# Sequence Changes in a Nanobody Against a Putative Gamma-Glutamylcyclotransferase

The target is a putative gamma-glutamylcyclotransferase from leotiomyceta, and the binder is a nanobody; residues are numbered sequentially along each chain.

Target sequence: MDSHELSSPSASTELRSPADKMSGQNTCFFYGTLMAPEVFYSVLYGVRIPPKAIRDLHTFTPAILNDHCRHRIRYRDYPAVVPETGYTVRGVYATGLTDDHILKLDRFEGSEYMRVATKVDLMHKVEGREVVREIKDTTVYIFLRHKELDRRSWDFDDFRINKMPMWTRGGLGFGDESRNNSFRND

Starting nanobody, the first baseline: QVQLQESGGGLVQAGGSLRLSCAASGSSGSFYRMGWYRQAPGKQRELVAAISVSGDTEYANSVKGRFTISRDNAANTVYLQMNSLKPEDTAVYYCNVRELTLGGEPSSYWGQGTQVTVSS

Here is the predicted structure of the unmutated complex.
């Protein structure tokens, strides 16, 4: 008796936007090189500028991570964040990450970082002014090699303008783990 | 300038209760985050509890279930109800409030601290 194939739960499969149906369920707070969309897409998809349908799977919202501080790492282009009472880090809250995307991010960050649960304050614009309205649970990559920290702050605009091309050059070989490790393990 | 006035500290026996209060004054509006930190002698300052403008809370694991943070947004005042106090809670307690500048950068203000001493 196979008439159950015609019983329809389709009323519960109400259409949603294509982005909702294709998006992953994970989120992350990025505070460094992954704030640049070209770096983000290169890591996840192997291309700097994927098709719009892929870009639409993700949102990026300005956010604040409390009681952490962003540092330069000695002799590196990328930053570190570590817990530090009283300090704050501005970054981006990224959505739409599949479990496979998280595996790629974990490999990209490597053994210098650990992904941990955290809370961030989301920023929204109201009448042209930024305000904080929401707190979201998310994850963040915490730097583990505290002895390598430089206490000076890391400059994202300097990275984006002057250094980012080196981080996205390996589109064909961007998934090559030795190339990514070279950027991290200098 | 934002000024913070803390009150409610003191000496209390283990198992007792205290209520800390911190009133913010000055020309600023609502603070998006208010909280309490503590520092015991020889230790680093640590978060105790924080509360957002919408009432979302965060607690240190060591105080969950014993401490309750609340705020009065109209009065720009944050409270910490501390129940079942232990000698390990002995510290200077600091109020912290945060607002966004016009440029969207967080700006922090700290109280002078109030001593809480829990005797055995």
């Amino acid at each position: 008796m196979d008439s159950h194939e015609l019983s329809s739960p389709s009323a519960s499969t109400e259409l949603r936007s294509p982005a909702d149906k294709m998006s992953g369920q994970n989120t992350c707070f990025f505070y460094g090189t992954l704030m640049a969309p070209e770096v983000f897409y290169s890591v996840l998809y192997g291309v700097r500028i994927p098709p719009k349908a892929i870009r639409d799977l993700h949102t990026f919202t300005p956010a604040i991570l409390n009681d952490h501080c962003r540092h330069r790492i000695r002799y590196r282009d990328y930053p570190a964040v570590v817990p530090e009472t009283g300090y704050t880090v501005r970054g981006v809250y990224a959505t739409g990450l599949t479990d496979d995307h998280i595996l790629k991010l974990d490999r990209f960050e490597g053994s210098e970082y650990m992904r941990v649960a955290t809370k961030v304050d989301l920023m929204h614009k109201v009448e042209g002014r930024e305000v904080v309205r929401e707190i979201k649970d998310t994850t963040v990559y915490i730097f583990l090699r505290h002895k390598e920290l430089d206490r000076r702050s890391w400059d994202f605009d300097d990275f984006r303008i002057n250094k980012m091309p080196m981080w996205t050059r390996g589109g064909l070989g961007f998934g090559d783990e030795s190339r990514n490790n070279s950027f991290r393990n200098d | 300038q934002v000024q913070l006035q803390e009150s409610g500290g003191g000496l209390v026996q283990a198992g007792g209760s205290l209520r800390l209060s911190c009133a913010a004054s000055g020309s600023s509006g609502s603070f998006y985050r208010m909280g309490w930190y503590r520092q015991a002698p020889g230790k680093q300052r640590e978060l105790v509890a924080a509360i957002s403008v919408s009432g979302d809370t965060e607690y240190a694991n060591s105080v969950k279930g014993r401490f309750t943070i609340s705020r009065d947004n109209a009065a720009n005042t944050v409270y910490l109800q501390m129940n079942s106090l232990k000698p390990e809670d002995t510290a200077v307690y600091y109020c912290n409030v945060r607002e966004l500048t016009l440029g969207g950068e967080p700006s922090s203000y700290w109280g002078q601290g109030t001593q809480v001493t829990v005797s055995s």

Every structure and every outcome below was computed, with the effect of each change read from a structure prediction model's confidence in the interface; nothing was measured.

## R33->S with R98->G

The binding call for R33->S plus R98->G against the target was a large predicted loss, so the baseline stayed as it was. In the baseline, R33 in CDR1 packed against target N66. R98 in CDR3 did more: it hydrogen-bonded to N66, formed a salt bridge with target D67 and rested on T88. With S33 and G98 the model no longer placed the binder reliably, so no new contacts could be read. The likely reason is the loss of two long, positively charged side chains beside an acidic residue, though the pair doesn't show which one mattered more.

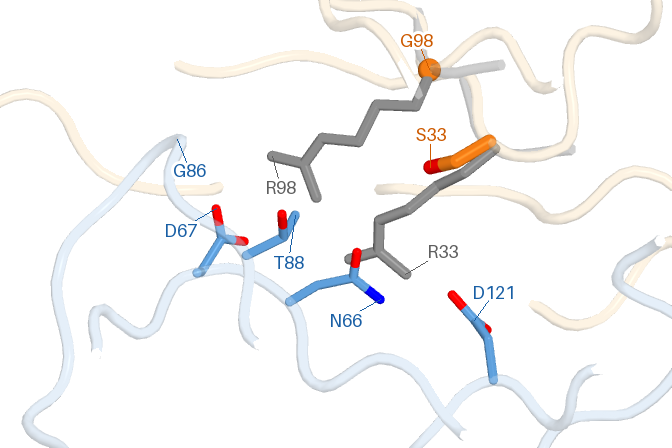
R33->S and R98->G laid onto the earlier pose, old side chains gray and new ones orange, with target residues N66, D67, G86, T88 and D121 in blue. These views use one predicted model apiece and draw its polar contacts as dashes; the text follows the consensus of the predictions, so the two can differ.

## D56->L with G103->N

For the D56->L, G103->N variant, the predicted binding affinity declined sharply, and the baseline was kept. D56 sits in CDR2, where it packed against target I135. G103, in CDR3, made only light contact with target R90 and E130. Neither L56 nor N103 could be assigned a trustworthy position. A greasy leucine might seem a natural partner for isoleucine, yet the prediction didn't favor it here. Perhaps the acidic, polar character of D56 was needed, but G103 changed too, so the cause stays open.

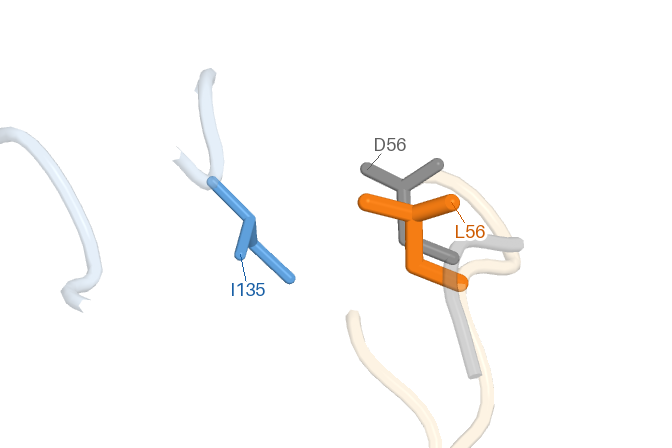
D56->L in CDR2, shown with target residue I135.

## Y32->D with L102->K

What Y32->D and L102->K did together, basically, was reduce predicted binding, by a clear but not drastic margin. The baseline carried on unchanged. Y32 in CDR1 had packed on target I64, D121 and V132; D32 kept only V132. L102 in CDR3 had brushed target R129, and K102 held no steady contact. Elsewhere, R33 gained a salt bridge with D121 and S54 packed on R133, while R98 picked up I64 but lost its salt bridge with D67 and its packing on T88. P106 also left T88. A plausible reason is charge: the pair put an acid near acidic D121 and a lysine near basic R129.

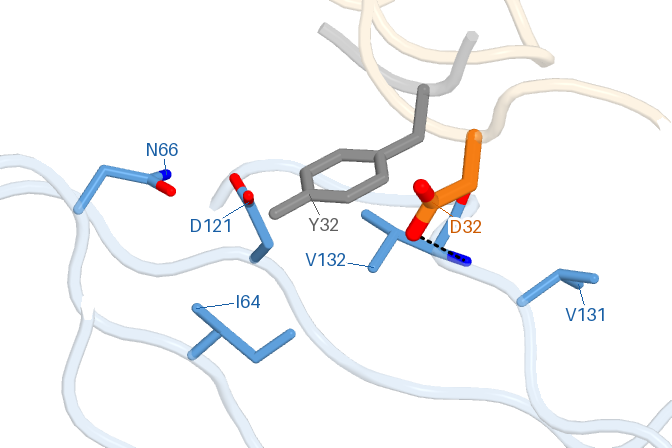
Y32->D in CDR1, with target residues I64, N66, D121, V131 and V132.

## Y32->K with R33->S

It seems that the Y32->K, R33->S variant was predicted to bind the target far less strongly than the running best, which therefore remained the baseline. These neighbors in CDR1 covered adjoining ground: Y32 lay on I64, D121 and V132, and R33 on N66. After the replacements, the modelled interface was too uncertain to give contacts for either position. K32 could in principle have suited acidic D121, but it gave up the aromatic ring that had covered I64 and V132. That loss, the shortening of R33, or both may explain the result.

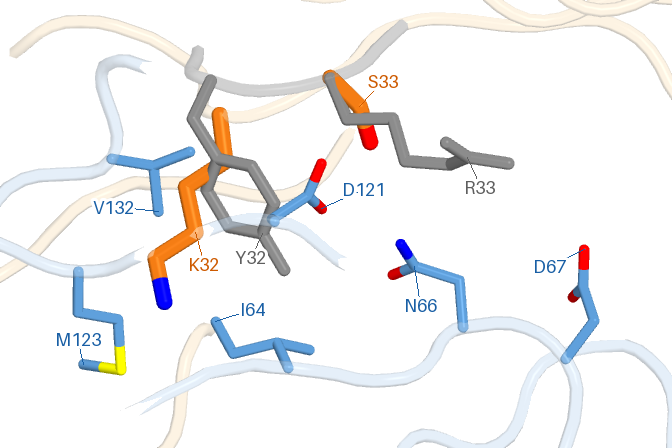
Y32->K and R33->S laid onto the earlier pose, with target residues I64, N66, D67, D121, M123 and V132.

## R33->F with L100->F

The binding call for R33->F plus L100->F against the target was again a large predicted loss, and neither replacement was carried forward. R33 had packed on N66. L100, in CDR3, had packed on target M123, V131 and V132, a mostly hydrophobic patch. No dependable contacts were modelled for either phenylalanine. F33 removed a positive charge from a region containing D67 and D121, which may have hurt. F100 stayed hydrophobic but was bulkier, and this pair alone can't say whether that size was a problem.

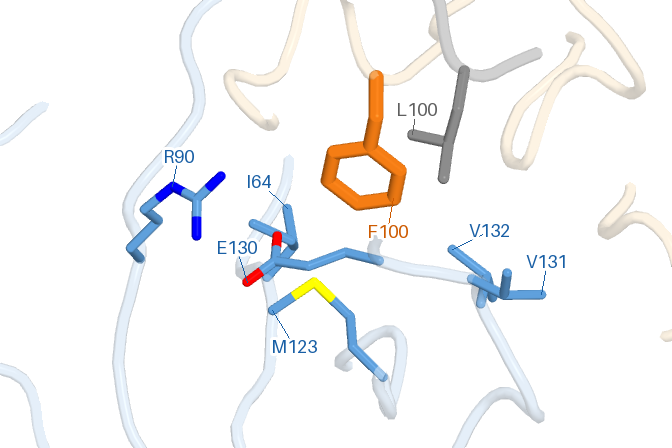
L100->F in CDR3, with target residues I64, R90, M123, E130, V131 and V132.

## R98->V with L100->I

For the R98->V, L100->I variant, the predicted binding affinity declined by a large margin, leaving the baseline in place. Valine at 98 could replace neither the salt bridge to D67 nor the hydrogen bond to N66 that R98 had made. Isoleucine at 100 was a subtler change, similar in size and greasiness to leucine but different in shape. The new side chains had no credible placement at the interface. Loss of the arginine's charge is a reasonable inference for part of the drop; the share owed to I100 can't be separated.

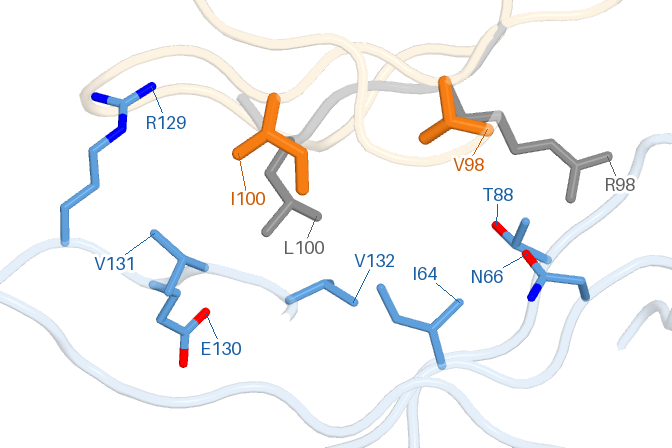
R98->V and L100->I laid onto the earlier pose, with target residues I64, N66, T88, R129, E130, V131 and V132.

## L100->W with G104->Y

What L100->W and G104->Y did, basically, was reduce predicted binding, plainly rather than severely, so the baseline held. W100 kept its packing on M123 but exchanged V131 and V132 for P62 and I64. Y104, also in CDR3, preserved the backbone hydrogen bond to target R90 that G104 had made. Several contacts even appeared elsewhere: R33 formed a salt bridge with D121, S54 packed on R133, and E105 packed on R90. The contact list therefore doesn't explain the loss well. Two much larger side chains in one loop may simply have fitted poorly.

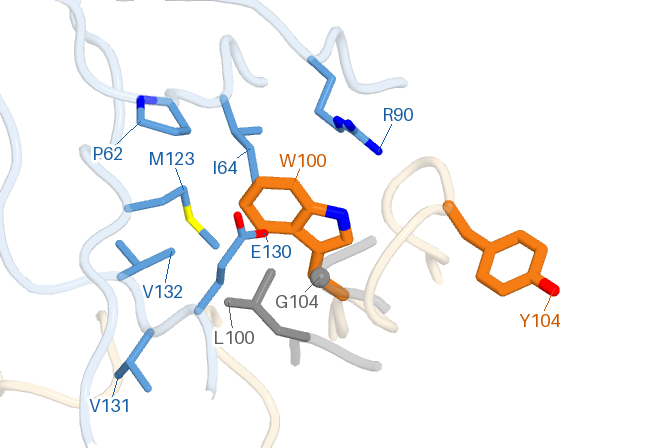
L100->W and G104->Y in CDR3, with target residues P62, I64, R90, M123, E130, V131 and V132.

## D56->L with L100->I

It seems that the D56->L, L100->I variant was predicted to bind the target much less strongly than the running best, and the baseline did not move. Both replacements had been seen before with other partners. D56 had packed on I135, and L100 on M123, V131 and V132; here the model lost confidence in the whole arrangement. Exchanging an acid for a hydrophobic residue at 56 remained a plausible source of trouble, but nothing here isolated it from the change at 100.

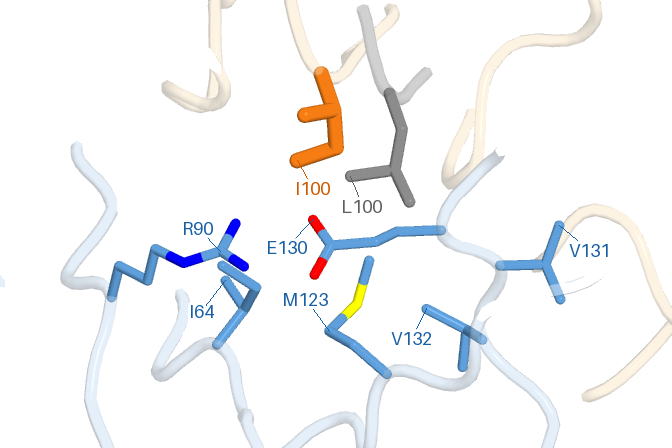
L100->I in CDR3, with target residues I64, R90, M123, E130, V131 and V132.

## L102->F with S108->I

The binding call for L102->F plus S108->I against the target was no real predicted change, and the baseline was retained. Both positions lie in CDR3 at the margin of the contact area. L102 had only grazed R129, and F102 held no steady contact. S108 had lightly touched G86, and I108 touched G86 and T88 just as lightly. R98 lost its packing on T88. Since neither original side chain did much at the interface, a small effect is unsurprising.

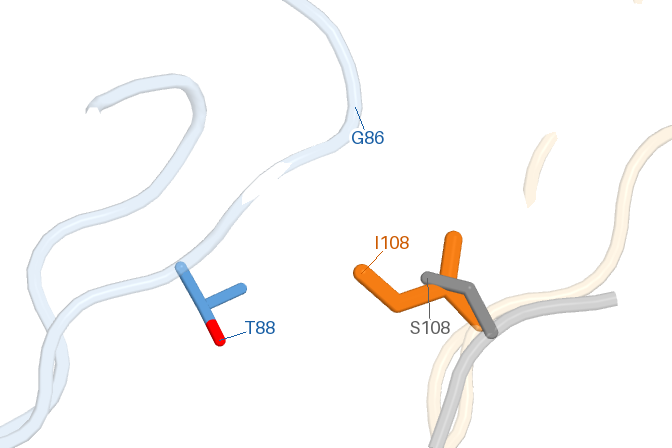
S108->I in CDR3, with target residues G86 and T88.

## L102->E with P106->I

For the L102->E, P106->I variant, the predicted binding affinity improved, and this design became the new baseline. E102 packed on R129, where L102 had only brushed it; a negative charge beside a positive one is a sensible match. I106 kept the contacts P106 had made with I64 and T88 but gave up R90. The salt bridge between E105 and R90 also disappeared, so the gain came despite a lost charged contact. The two replacements arrived together, and their shares of the credit are unknown.

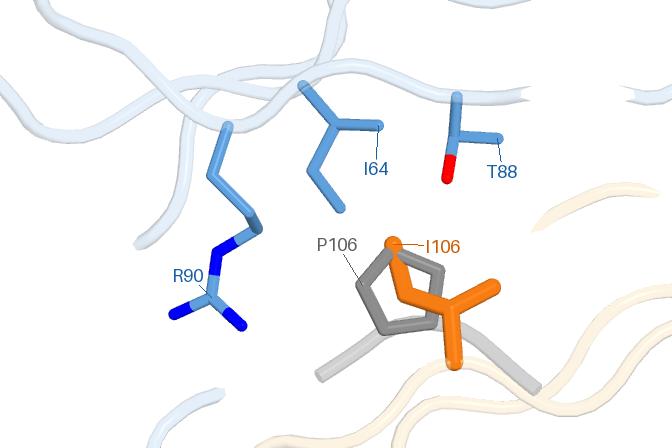
P106->I in CDR3, with target residues I64, T88 and R90.

## Y32->H with D56->N

What Y32->H and D56->N did, basically, was reduce predicted binding by a large amount, so the baseline kept Y32 and D56. H32 still packed on V132 but lost I64 and D121. N56 retained everything D56 had been doing in this baseline: a side-chain hydrogen bond to the backbone of I135, and packing on the same residue. The smaller ring at 32 covered less of the target, which may have contributed. Still, the contact changes look modest beside so large a drop and don't fully account for it.

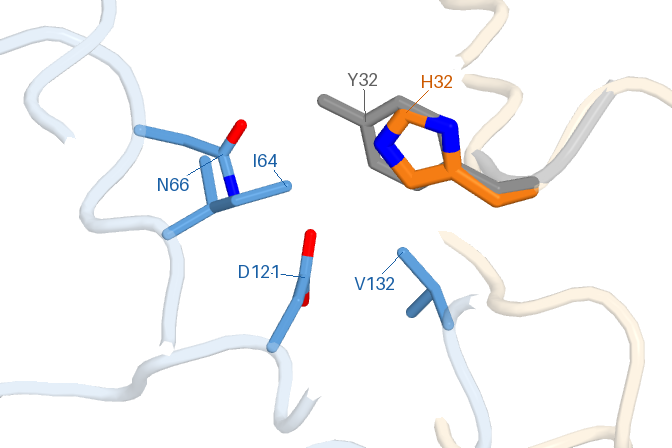
Y32->H in CDR1, with target residues I64, N66, D121 and V132.

## G104->A with S108->A

It seems that the G104->A, S108->A variant was predicted to bind the target more strongly than the running best, and it became the new baseline. A104 kept the backbone hydrogen bond to R90, and its small side chain added packing on target E130. Position 108 had no steady contact before or after. In CDR2, S52 gained a side-chain hydrogen bond to the backbone of R133, and V53 packed on R133. The extra contact from A104 is a likely contributor, although S108->A wasn't tested separately.

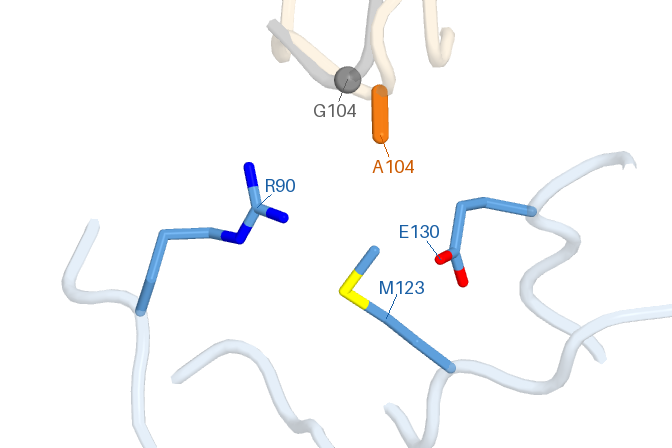
G104->A in CDR3, with target residues R90, M123 and E130.

## S52->I with T101->D

The binding call for S52->I plus T101->D against the target was a predicted gain, and the pair was carried into the baseline. S52 had hydrogen-bonded to the backbone of R133 and packed on I135. I52 gave up that hydrogen bond but packed across V132, R133, E134 and I135. D101, in CDR3, lightly touched R129, where T101 had made no steady contact. R33 also packed on D121, while V53 left R133 and L100 left E130 and V131. The broader hydrophobic cover from I52 probably helped, with the contribution of D101 unresolved.

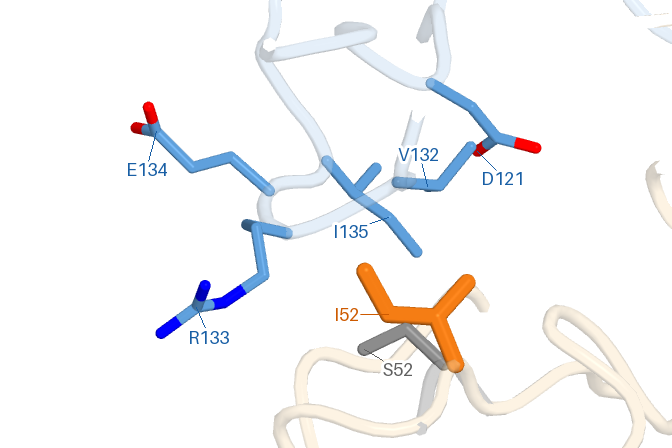
S52->I in CDR2, the old binder laid onto the new pose, with target residues D121, V132, R133, E134 and I135.

## R33->L with L100->D

For the R33->L, L100->D variant, the predicted binding affinity declined steeply, and the baseline stood. By this stage R33 packed on N66 and D121 and formed a salt bridge with D121, while L100 packed on M123. Leucine can't form that salt bridge, and aspartate puts a charge where a greasy side chain had met methionine. Both are plausible reasons for the drop. The model offered no firm pose from which to judge between them.

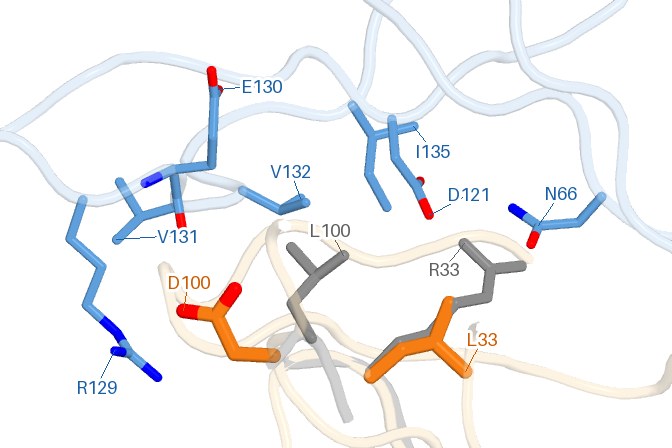
R33->L and L100->D laid onto the earlier pose, with target residues N66, D121, R129, E130, V131, V132 and I135.

## L100->F with A104->G

What L100->F and A104->G did, basically, was leave predicted binding about as it was, so the baseline was not replaced. F100 packed on I64, M123 and V132, a wider reach than L100's single contact with M123. G104 kept the backbone hydrogen bond to R90 but lost the packing on E130 that A104 had supplied. The gain at one position may have offset the loss at the other. Phenylalanine at 100 was at least tolerated in this setting.

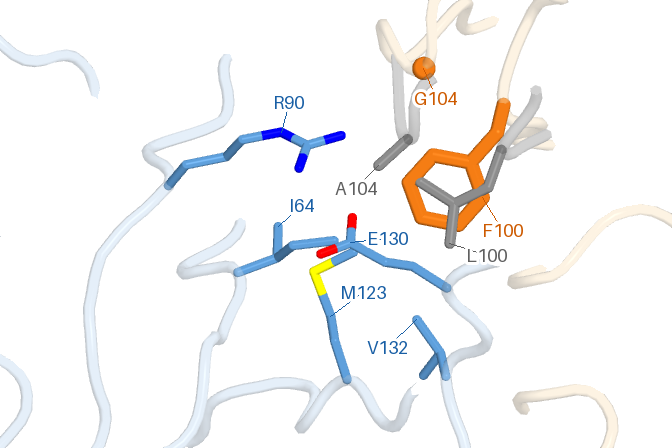
L100->F and A104->G in CDR3, with target residues I64, R90, M123, E130 and V132.

## I52->Y with R98->H

It seems that the I52->Y, R98->H variant was predicted to bind the target far less strongly than the running best, which kept both original residues. I52 had packed along V132, R133, E134 and I135. R98 now only lightly touched N66, D67, G86 and T88. Tyrosine brought a larger, more polar side chain to a position served by compact isoleucine, and histidine was shorter than arginine. Either could have contributed, but the interface was modelled too uncertainly to tell.

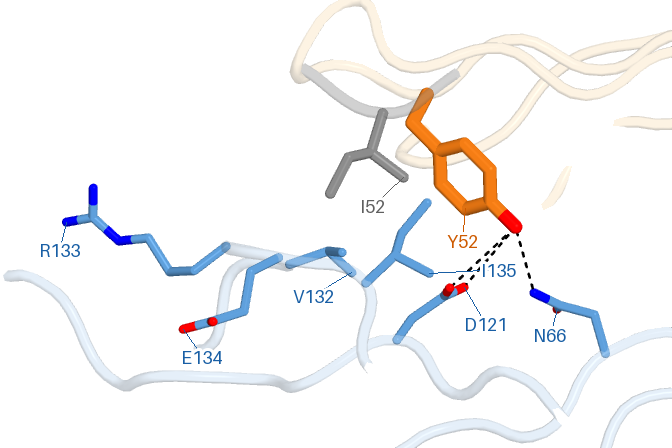
I52->Y in CDR2, with target residues N66, D121, V132, R133, E134 and I135.

## T57->A with S107->L

The binding call for T57->A plus S107->L against the target was no meaningful predicted change, and the baseline was left alone. T57 in CDR2 had lightly touched I135, and so did A57. Position 107 in CDR3 made no steady contact with either side chain. Nearby, I106 gained packing on T88 and R90, while A104 lost E130. With so little direct contact at the altered positions, a near-neutral result makes sense.

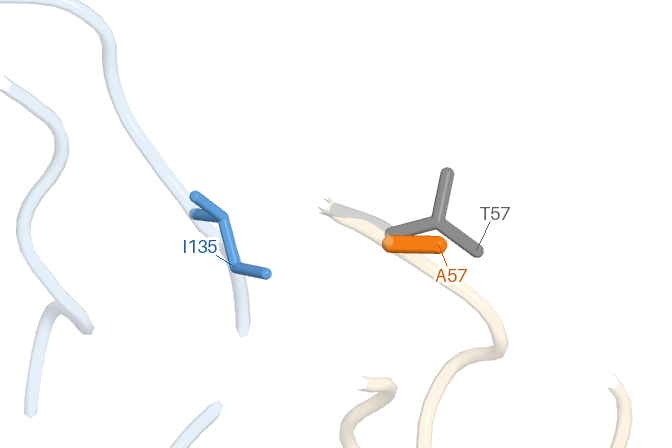
T57->A in CDR2, with target residue I135.

## The final design

The best design overall was the one that introduced S52->I and T101->D, on top of L102->E, P106->I, G104->A and S108->A. It was predicted to bind far more strongly than the starting nanobody, with a confidently modelled interface.

Final nanobody: QVQLQESGGGLVQAGGSLRLSCAASGSSGSFYRMGWYRQAPGKQRELVAAIIVSGDTEYANSVKGRFTISRDNAANTVYLQMNSLKPEDTAVYYCNVRELDEGAEISAYWGQGTQVTVSS

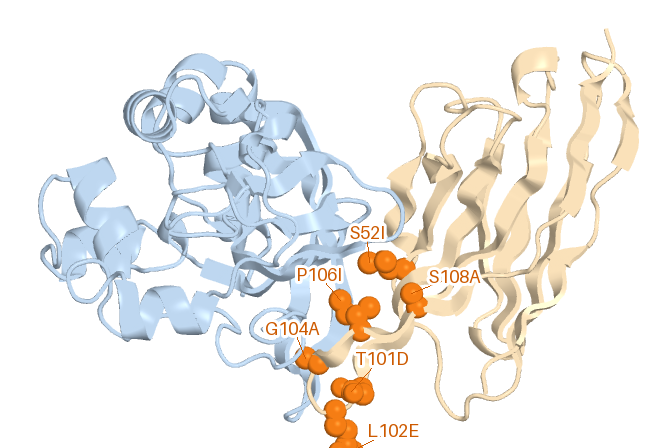
The whole final complex, with the target in pale blue, the binder in pale orange and the side chains that differ from the start as orange spheres.

## What this target wants from a binder

The predictions favored a binder that pairs hydrophobic cover with well-placed charge. In CDR1, Y32 lay on I64 and V132, and aspartate, lysine and histidine all accompanied losses there. R33 met N66 and acidic D121; serine, phenylalanine and leucine each came with large losses. Keeping the aromatic ring and the positive charge is the safer choice, though neither position was ever changed alone.

In CDR2, position 52 favored compact, greasy isoleucine over serine, and tyrosine came with a large loss. D56 is best kept: leucine and asparagine both appeared in much weaker designs, always with a partner change.

In CDR3, position 100 wants a hydrophobic side chain against M123. Leucine served well and phenylalanine was tolerated once, but isoleucine, tryptophan and aspartate came with losses. R98 also merits caution, since glycine, valine and histidine all accompanied large drops. Small alanine suited position 104, isoleucine worked at 106, and glutamate at 102 matched basic R129, whereas lysine there appeared in a weaker design. Positions 57, 107 and 108 seemed more forgiving.

Y37 and R45 in the framework contacted D67 and T85 throughout and were never varied, so their importance remains untested. Above all, the predictions advise against removing the arginines that face the acidic residues, or putting charge into the hydrophobic patch. Because the replacements came in pairs, each of these lessons is a lead to test one change at a time.